# Mutating a minibinder against a peptidase inhibitor family I36 protein

The target is a peptidase inhibitor family I36 protein from Streptomycetaceae.

Target sequence: MRTIIRRATAVAVAGVALTALAAGTADARAASGPWAGCPYGAVCVYPQNQDPAASPTDVFWSYGARNLSNQYGWHWVLNNQSGGAHARLCTGSGGAGCTYDMAAQNGVWADLTPINSITLDRP

Starting minibinder sequence: MTPEEARIAAVIEMAIALLEKAENGEPINLENALDNIGVLAFLLEEGYAEPFLTEEEAEEAKERIERFLKKLGVSREKLESYSEPAFPLQ

Modelled complex:
Amino acid sequence: MRTIIRRATAVAVAGVALTALAAGTADARAASGPWAGCPYGAVCVYPQNQDPAASPTDVFWSYGARNLSNQYGWHWVLNNQSGGAHARLCTGSGGAGCTYDMAAQNGVWADLTPINSITLDRP
Amino acid sequence: MTPEEARIAAVIEMAIALLEKAENGEPINLENALDNIGVLAFLLEEGYAEPFLTEEEAEEAKERIERFLKKLGVSREKLESYSEPAFPLQ
């Protein structure tokens, strides 16, 4: 039986800042290959207001936190890490104040305006 | 090519492209560059780049990384904070 890969179909909840970070999700592929141009093993941030059919603007390959800059509005973020590793979106710098947690091979359509860092977590 | 080799090849390619952009004075996202170049530096030091780069290419890459750090005033310690690959190497 094949694993079915699906996009998250949930429409973002309009006008609610408390839920804006995780308005939609995409089901990740079960395979260990590229996902929408995000290499297997990486976390990828995509351009504002665009499908993951676009190329990612940032591709992250190392564990730990990195600060984001100039990431406003709604973006796809894909966690295509191996080993079941999680990635988190955090309102503070350096991985502080994380408000959303993505399991491996999962993505989110999120308002990155309040997000100041992303962490790639060891499994 | 194994999945592990494919990931190593991908990060090498992406990190070298970011080094080239920095050398050409093109705009780069510094955190993205430190992430990718930090992993490249780790791969070079630990010998994981050997199947993908000749000895000459690997030495050139190490020199390019050193010039990148010097130009930007970034310490080796800061680069090393990004160096742990988020994927298995074997």
């Amino acid at each position: 039986m094949r694993t079915i890969i699906r996009r998250a179909t949930a429409v973002a909840v309009a006008g609610v800042a408390l839920t804006a970070l995780a308005a939609g999700t995409a089901d990740a592929r079960a395979a260990s290959g590229p996902w929408a141009g995000c290499p297997y093993g990486a976390v990828c941030v995509y351009p504002q207001n665009q499908d993951p059919a676009a190329s990612p603007t940032d591709v992250f390959w190392s564990y730990g936190a990195r600060n984001l800059s100039n990431q406003y509005g709604w973006h796809w973020v894909l966690n295509n890490q191996s080993g079941g590793a999680h990635a988190r979106l955090c309102t503070g710098s350096g991985g502080a104040g994380c408000t959303y947690d993505m399991a491996a091979q999962n993505g989110v359509w999120a308002d990155l305006t309040p997000i100041n860092s992303i962490t790639l977590d060891r499994p | 090519m194994t999945p592990e080799e494919a990931r190593i090849a991908a990060v090498i390619e992406m990190a070298i492209a970011l080094l080239e952009k920095a050398e050409n004075g093109e705009p780069i996202n510094l955190e993205n560059a430190l992430d990718n170049i930090g992993v490249l530096a780790f791969l070079l030091e630990e010998g994981y780049a050997e199947p993908f780069l000749t000895e000459e290419e690997a030495e050139e890459a190490k020199e390019r990384i050193e010039r990148f750090l010097k130009k930007l005033g970034v310490s080796r310690e800061k680069l090393e904070s990004y160096s742990e690959p988020a994927f298995p190497l074997q």

All structures and binding outcomes here are computed, not measured.

## Ala9→Leu + Asp35→Ser

Binder Ala9, in helix 1, makes no consistent target contact. Binder Asp35, in helix 2, packs against target Phe60 and Trp61, hydrogen-bonds to Trp61 and Ser62, and forms a salt bridge with Arg66. The mutations reduce predicted affinity, and no reliable complex emerges. Serine, short and uncharged, probably cannot sustain the aspartate's network.

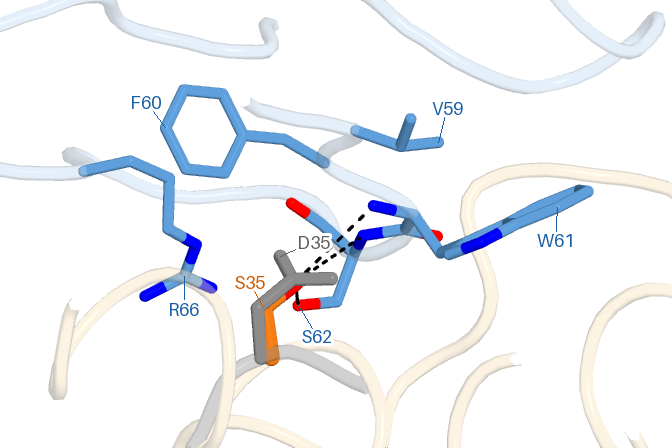
Asp35→Ser near target Phe60, Trp61, Ser62 and Arg66, with the old side chain gray, the new one orange and target residues blue. Here and below, any dashes link polar atoms that lie close in one sampled model; only those that persist from model to model count as bonds in the text.

## Asn32→Ser + Ala86→Ile

Binder Asn32, in helix 2, touches target Asp58 and hydrogen-bonds to the Val59 backbone. Binder Ala86, in the terminal loop, pairs backbones with target Trp61 and lies against Ser62 and Tyr63. The predicted consequence for complex formation is a loss. The binder's placement becomes uncertain, perhaps because branched isoleucine crowds the paired backbones.

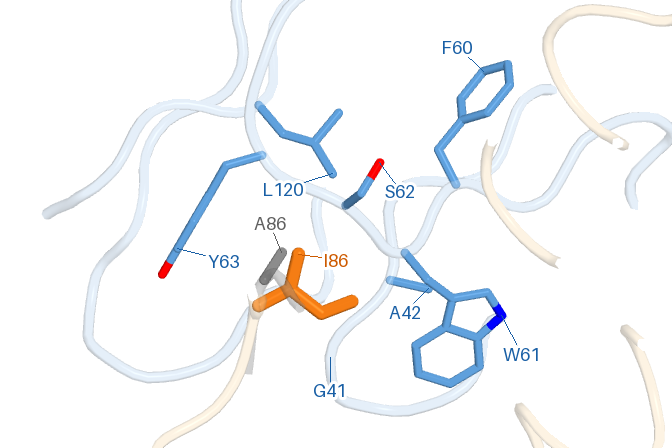
Ala86→Ile, overlaid on the earlier pose, near target Trp61, Ser62 and Tyr63.

## Ala10→Trp + Ser81→Val

Binder Ala10, in helix 1, rests on target Trp61, while binder Ser81, in helix 5, grazes target Tyr63. Relative to the working design, still the starting sequence, this variant reduces modelled binding. Its contacts are unresolved, but a rigid indole may fit poorly beside target Trp61.

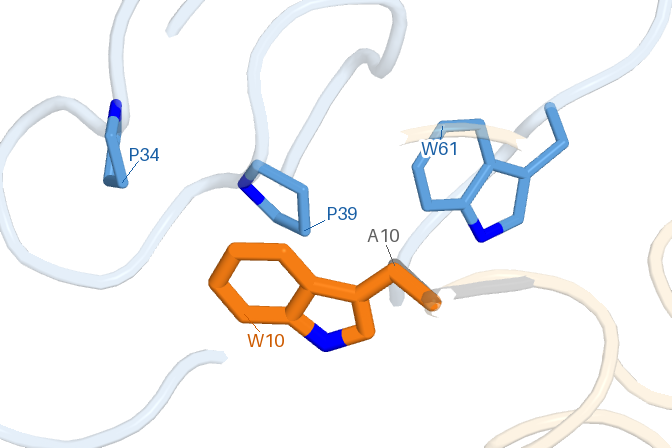
Ala10→Trp, overlaid on the earlier pose, near target Pro34, Pro39 and Trp61.

## Asn36→Pro + Ala86→Val

Binder Asn36, in helix 2, and Ala86 hydrogen-bond to the target backbone at Val59 and Trp61, respectively. The predicted interaction loses strength, leaving no dependable arrangement. Proline lacks the side-chain amide and may distort the helix, while valine may crowd the loop.

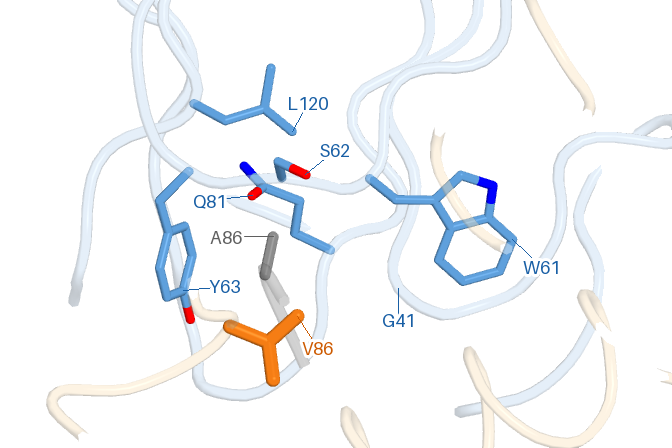
Ala86→Val near target Trp61, Ser62 and Tyr63.

## Val11→Tyr + Glu31→Leu

Binder Val11, in helix 1, meets target Trp61, and binder Glu31, in helix 2, brushes target Arg66 and Asn67. This pair tends to worsen computed binding, and the docking is uncertain. Tyrosine may be too large, and leucine may suit its polar neighbours poorly.

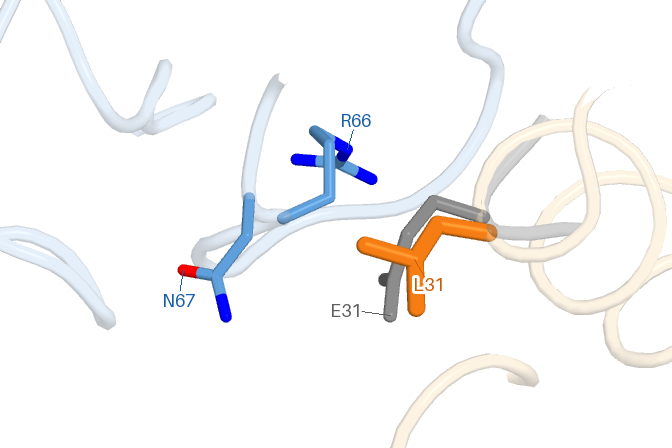
Glu31→Leu, overlaid on the earlier pose, near target Arg66 and Asn67.

## Met14→Tyr + Pro88→Ser

Binder Met14, in helix 1, covers target Val59 and Trp61, while Pro88 in the binder's terminal loop skims target Ser82. The variant underperforms the working design in predicted binding and has no clear placement. Tyrosine may fit less readily than flexible methionine, and serine may loosen the loop.

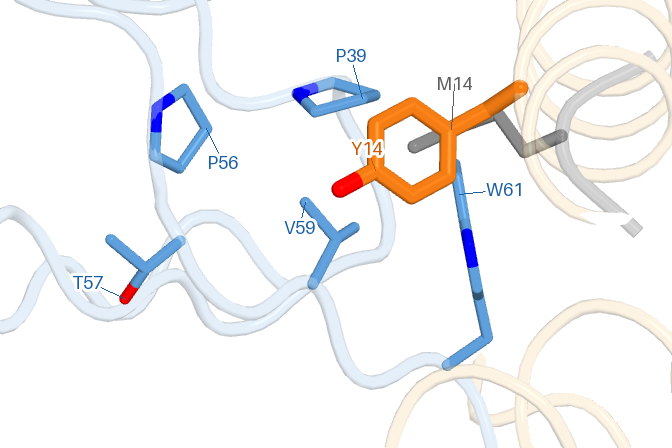
Met14→Tyr near target Pro39, Val59 and Trp61.

## Val11→Ile + Asp35→Glu

Binder Val11 touches target Trp61, and binder Asp35 links target Trp61, Ser62 and Arg66. Adding a methylene to each lowers expected affinity and leaves the contacts undefined. Glutamate keeps the charge, so side-chain geometry at either position probably matters.

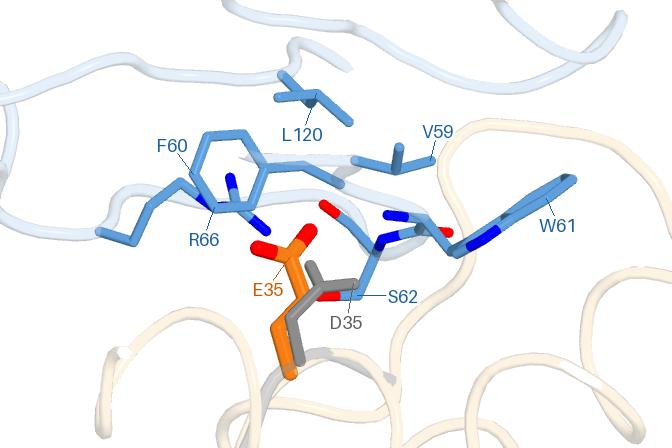
Asp35→Glu, overlaid on the earlier pose, near target Trp61, Ser62 and Arg66.

## Phe87→Tyr + Pro88→Val

In the binder's terminal loop, Phe87 leans on target Trp61 and Pro88 lightly contacts target Ser82. The computed effect on complex formation is a loss, with no trustworthy binding geometry. The added hydroxyl may be hard to accommodate, or the loop may need proline's rigidity.

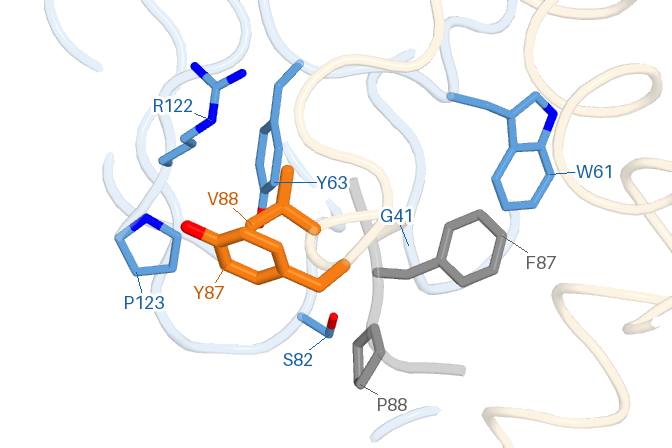
Phe87→Tyr + Pro88→Val, overlaid on the earlier pose, near target Trp61, Tyr63 and Ser82.

## Val11→Met + Glu31→Gln

Binder Val11 sits against target Trp61, and binder Glu31 just reaches target Arg66 and Asn67. This variant reduces predicted binding relative to the working design. Its orientation is unclear, but methionine may be too long, and glutamine gives up a potentially helpful charge near target Arg66.

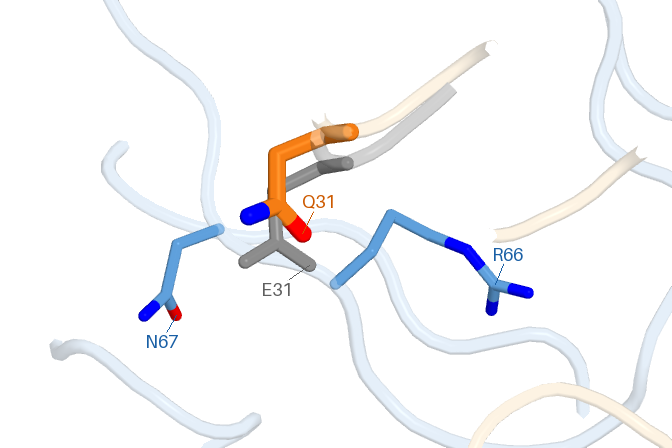
Glu31→Gln near target Arg66 and Asn67.

## Met14→Tyr + Glu84→Met

Binder Met14 contacts target Val59 and Trp61. Binder Glu84, in the terminal loop, packs and pairs backbones with target Tyr63 and forms a salt bridge with Arg122. The modelled interaction weakens, and no convincing complex remains. Removing the salt bridge is a plausible cause, as is the ring at binder position 14.

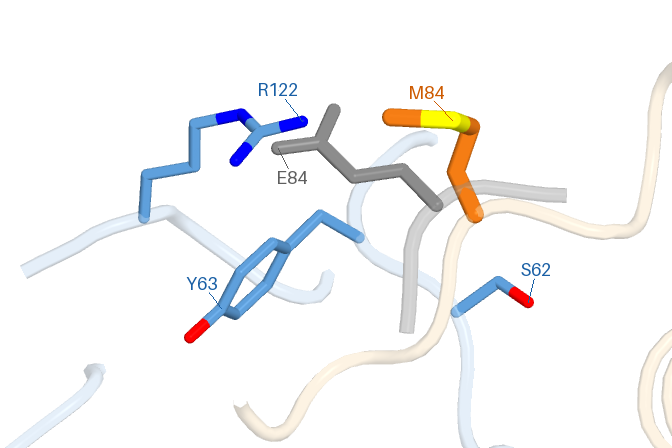
Glu84→Met near target Ser62, Tyr63 and Arg122.

## Ala10→Lys + Ala61→Leu

Binder Ala10 touches target Trp61, whereas binder Ala61, in helix 4, has no persistent target contact. Together these mutations greatly improve predicted binding, and both enter the working design.

Binder Lys10 still packs against target Trp61, and binder Leu61 gains no regular contact. Binder Glu31 now rests against target Asn67, and binder Tyr82 against target Arg66. Lysine's flexible hydrocarbon stem may cover the target's indole where tryptophan could not, and leucine may improve the binder's internal packing. Neither contribution is isolated.

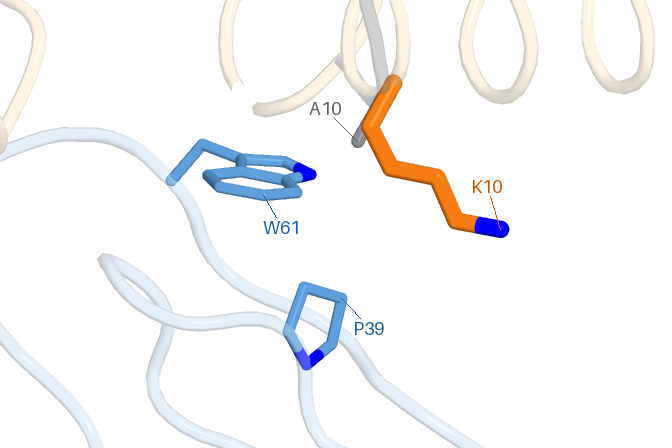
Ala10→Lys near target Pro39 and Trp61.

## Arg7→Phe + Tyr82→His

Binder Arg7, in helix 1, lies against target Tyr40. Binder Tyr82, in helix 5, touches target Arg66 and hydrogen-bonds through its backbone to Ser62. The variant is predicted to underperform the working design.

The binder shifts, and its Phe7 meets target Gly41 and Trp61. Binder His82 keeps the backbone bond but leaves target Arg66, as does binder Glu31, while binder Phe87 leaves target Trp61. These losses may outweigh new contacts by binder Pro3 and Asn36.

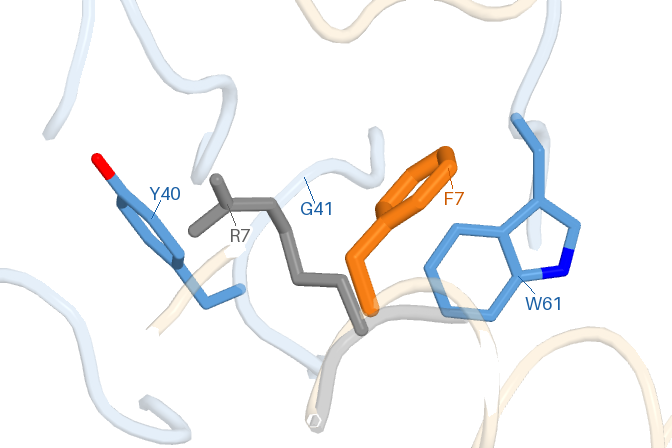
Arg7→Phe, with the old binder overlaid on the new pose, near target Tyr40, Gly41 and Trp61.

## Val11→Leu + Asp35→Phe

Binder Val11 and Asp35 both touch target Trp61, and the aspartate also engages target Ser62 and Arg66. These mutations sharply reduce predicted affinity, and the binder cannot be placed reliably. Phenylalanine's bulk and lack of polar groups are a likely cause, though leucine may contribute.

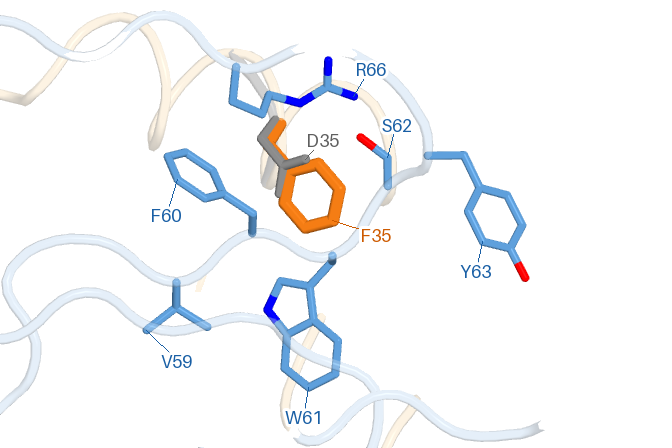
Asp35→Phe, overlaid on the earlier pose, near target Phe60, Trp61, Ser62 and Arg66.

## Arg7→Tyr + Leu43→Phe

Binder Arg7 contacts target Tyr40, while binder Leu43, in helix 2, makes no consistent target contact. The modelled interaction becomes much stronger, and this variant is the new working design.

Binder Tyr7 packs against target Gly41 and Trp61 and hydrogen-bonds to the Trp61 backbone. Binder Asn36 gains packing and hydrogen bonding with target Trp61, and binder Pro3 reaches target Tyr40. Binder Glu31 and Phe87 release target Arg66 and Trp61, respectively. Tyrosine's hydroxyl may help, but binder Phe43, still without regular target contact, could act through the fold.

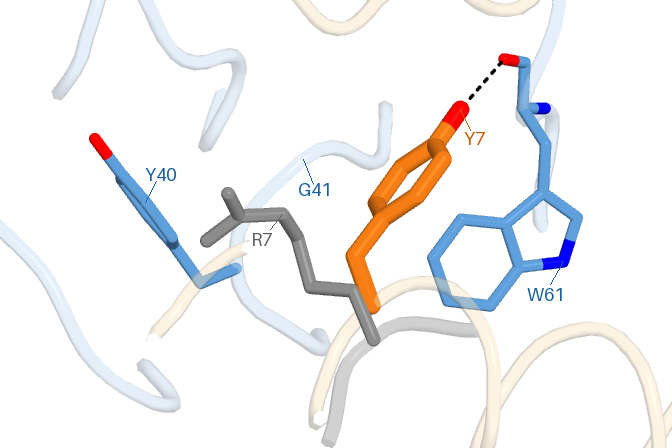
Arg7→Tyr near target Tyr40, Gly41 and Trp61.

## Asn32→Gln + Ala86→Pro

Binder Asn32 engages target Asp58 and Val59, and binder Ala86 pairs backbones with target Trp61. This combination greatly worsens expected binding.

Binder Gln32 keeps the bond to target Val59 but leaves Asp58. Binder Pro86, lacking an amide hydrogen, retains only packing against target Tyr63. Binder Tyr7 and Asn36 also lose their bonds to the target backbone, suggesting that the disturbance spreads.

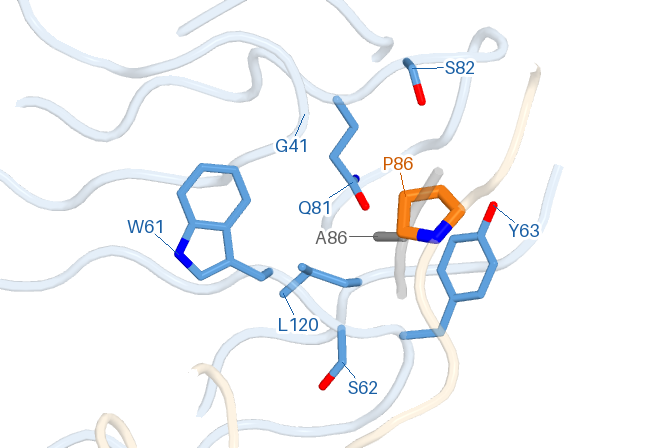
Ala86→Pro near target Trp61, Ser62 and Tyr63.

## Tyr7→Arg + Asn29→Ser

Binder Tyr7 engages target Gly41 and Trp61, and Asn29, in a binder loop, hydrogen-bonds to target Asp58. The variant roughly matches the working design in predicted binding and is not carried forward.

Binder Ser29 preserves the hydrogen bond, while binder Arg7 returns to target Tyr40, Glu31 to target Arg66, and Phe87 to target Trp61. Tyrosine thus seems replaceable: binder Phe43 may explain much of the earlier gain, or Ser29 may compensate.

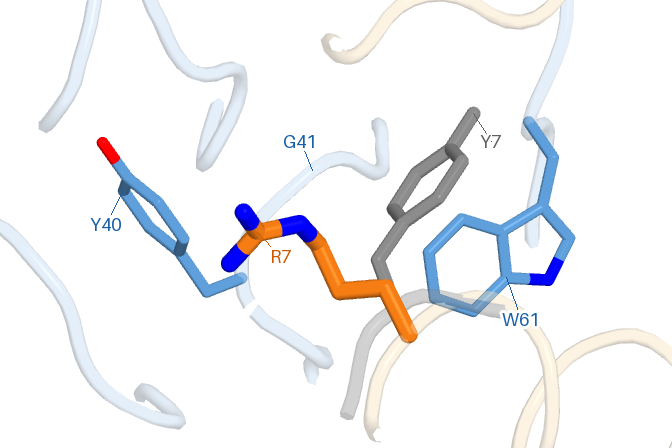
Tyr7→Arg near target Tyr40, Gly41 and Trp61.

## Arg7→Tyr + Ala10→Lys + Leu43→Phe + Ala61→Leu

The best design carries these four mutations. Its interface is confidently modelled, and its predicted binding far exceeds that of the start.

Final sequence: MTPEEAYIAKVIEMAIALLEKAENGEPINLENALDNIGVLAFFLEEGYAEPFLTEEEAEELKERIERFLKKLGVSREKLESYSEPAFPLQ

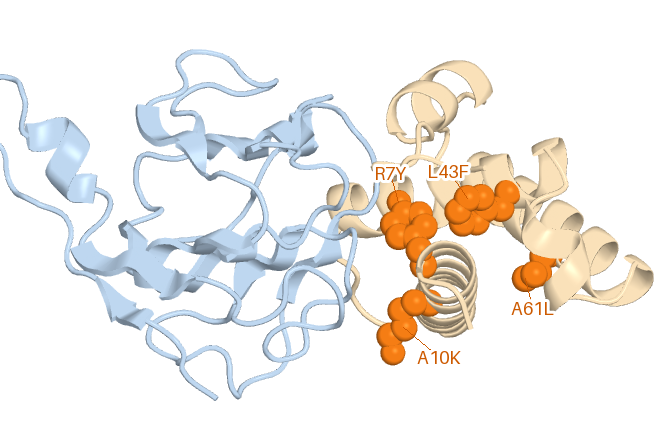
The whole final complex, with the target pale blue, the binder pale orange and the mutated side chains as orange spheres.

The predictions favor a binder that surrounds target Trp61 and hydrogen-bonds along the target backbone from Val59 to Tyr63. On the binder, packing comes from flexible Lys10 and Met14 and compact Val11 and Val39, with tyrosine or arginine workable at position 7. Short polar Asn32, Asp35 and Asn36 supply hydrogen bonds, as do the backbones of Tyr82, Glu84 and small Ala86. Acids at binder positions 35 and 84 complement target Arg66 and Arg122. Larger hydrophobic residues at binder positions 43 and 61 accompany the gains, although target contacts do not explain their role.

The predictions disfavor replacing binder Asp35, enlarging Val11 or Ala86, placing aromatic rings at 10 or 14, and introducing proline at 36 or 86. Because every mutation is tested with a partner, each preference remains an inference.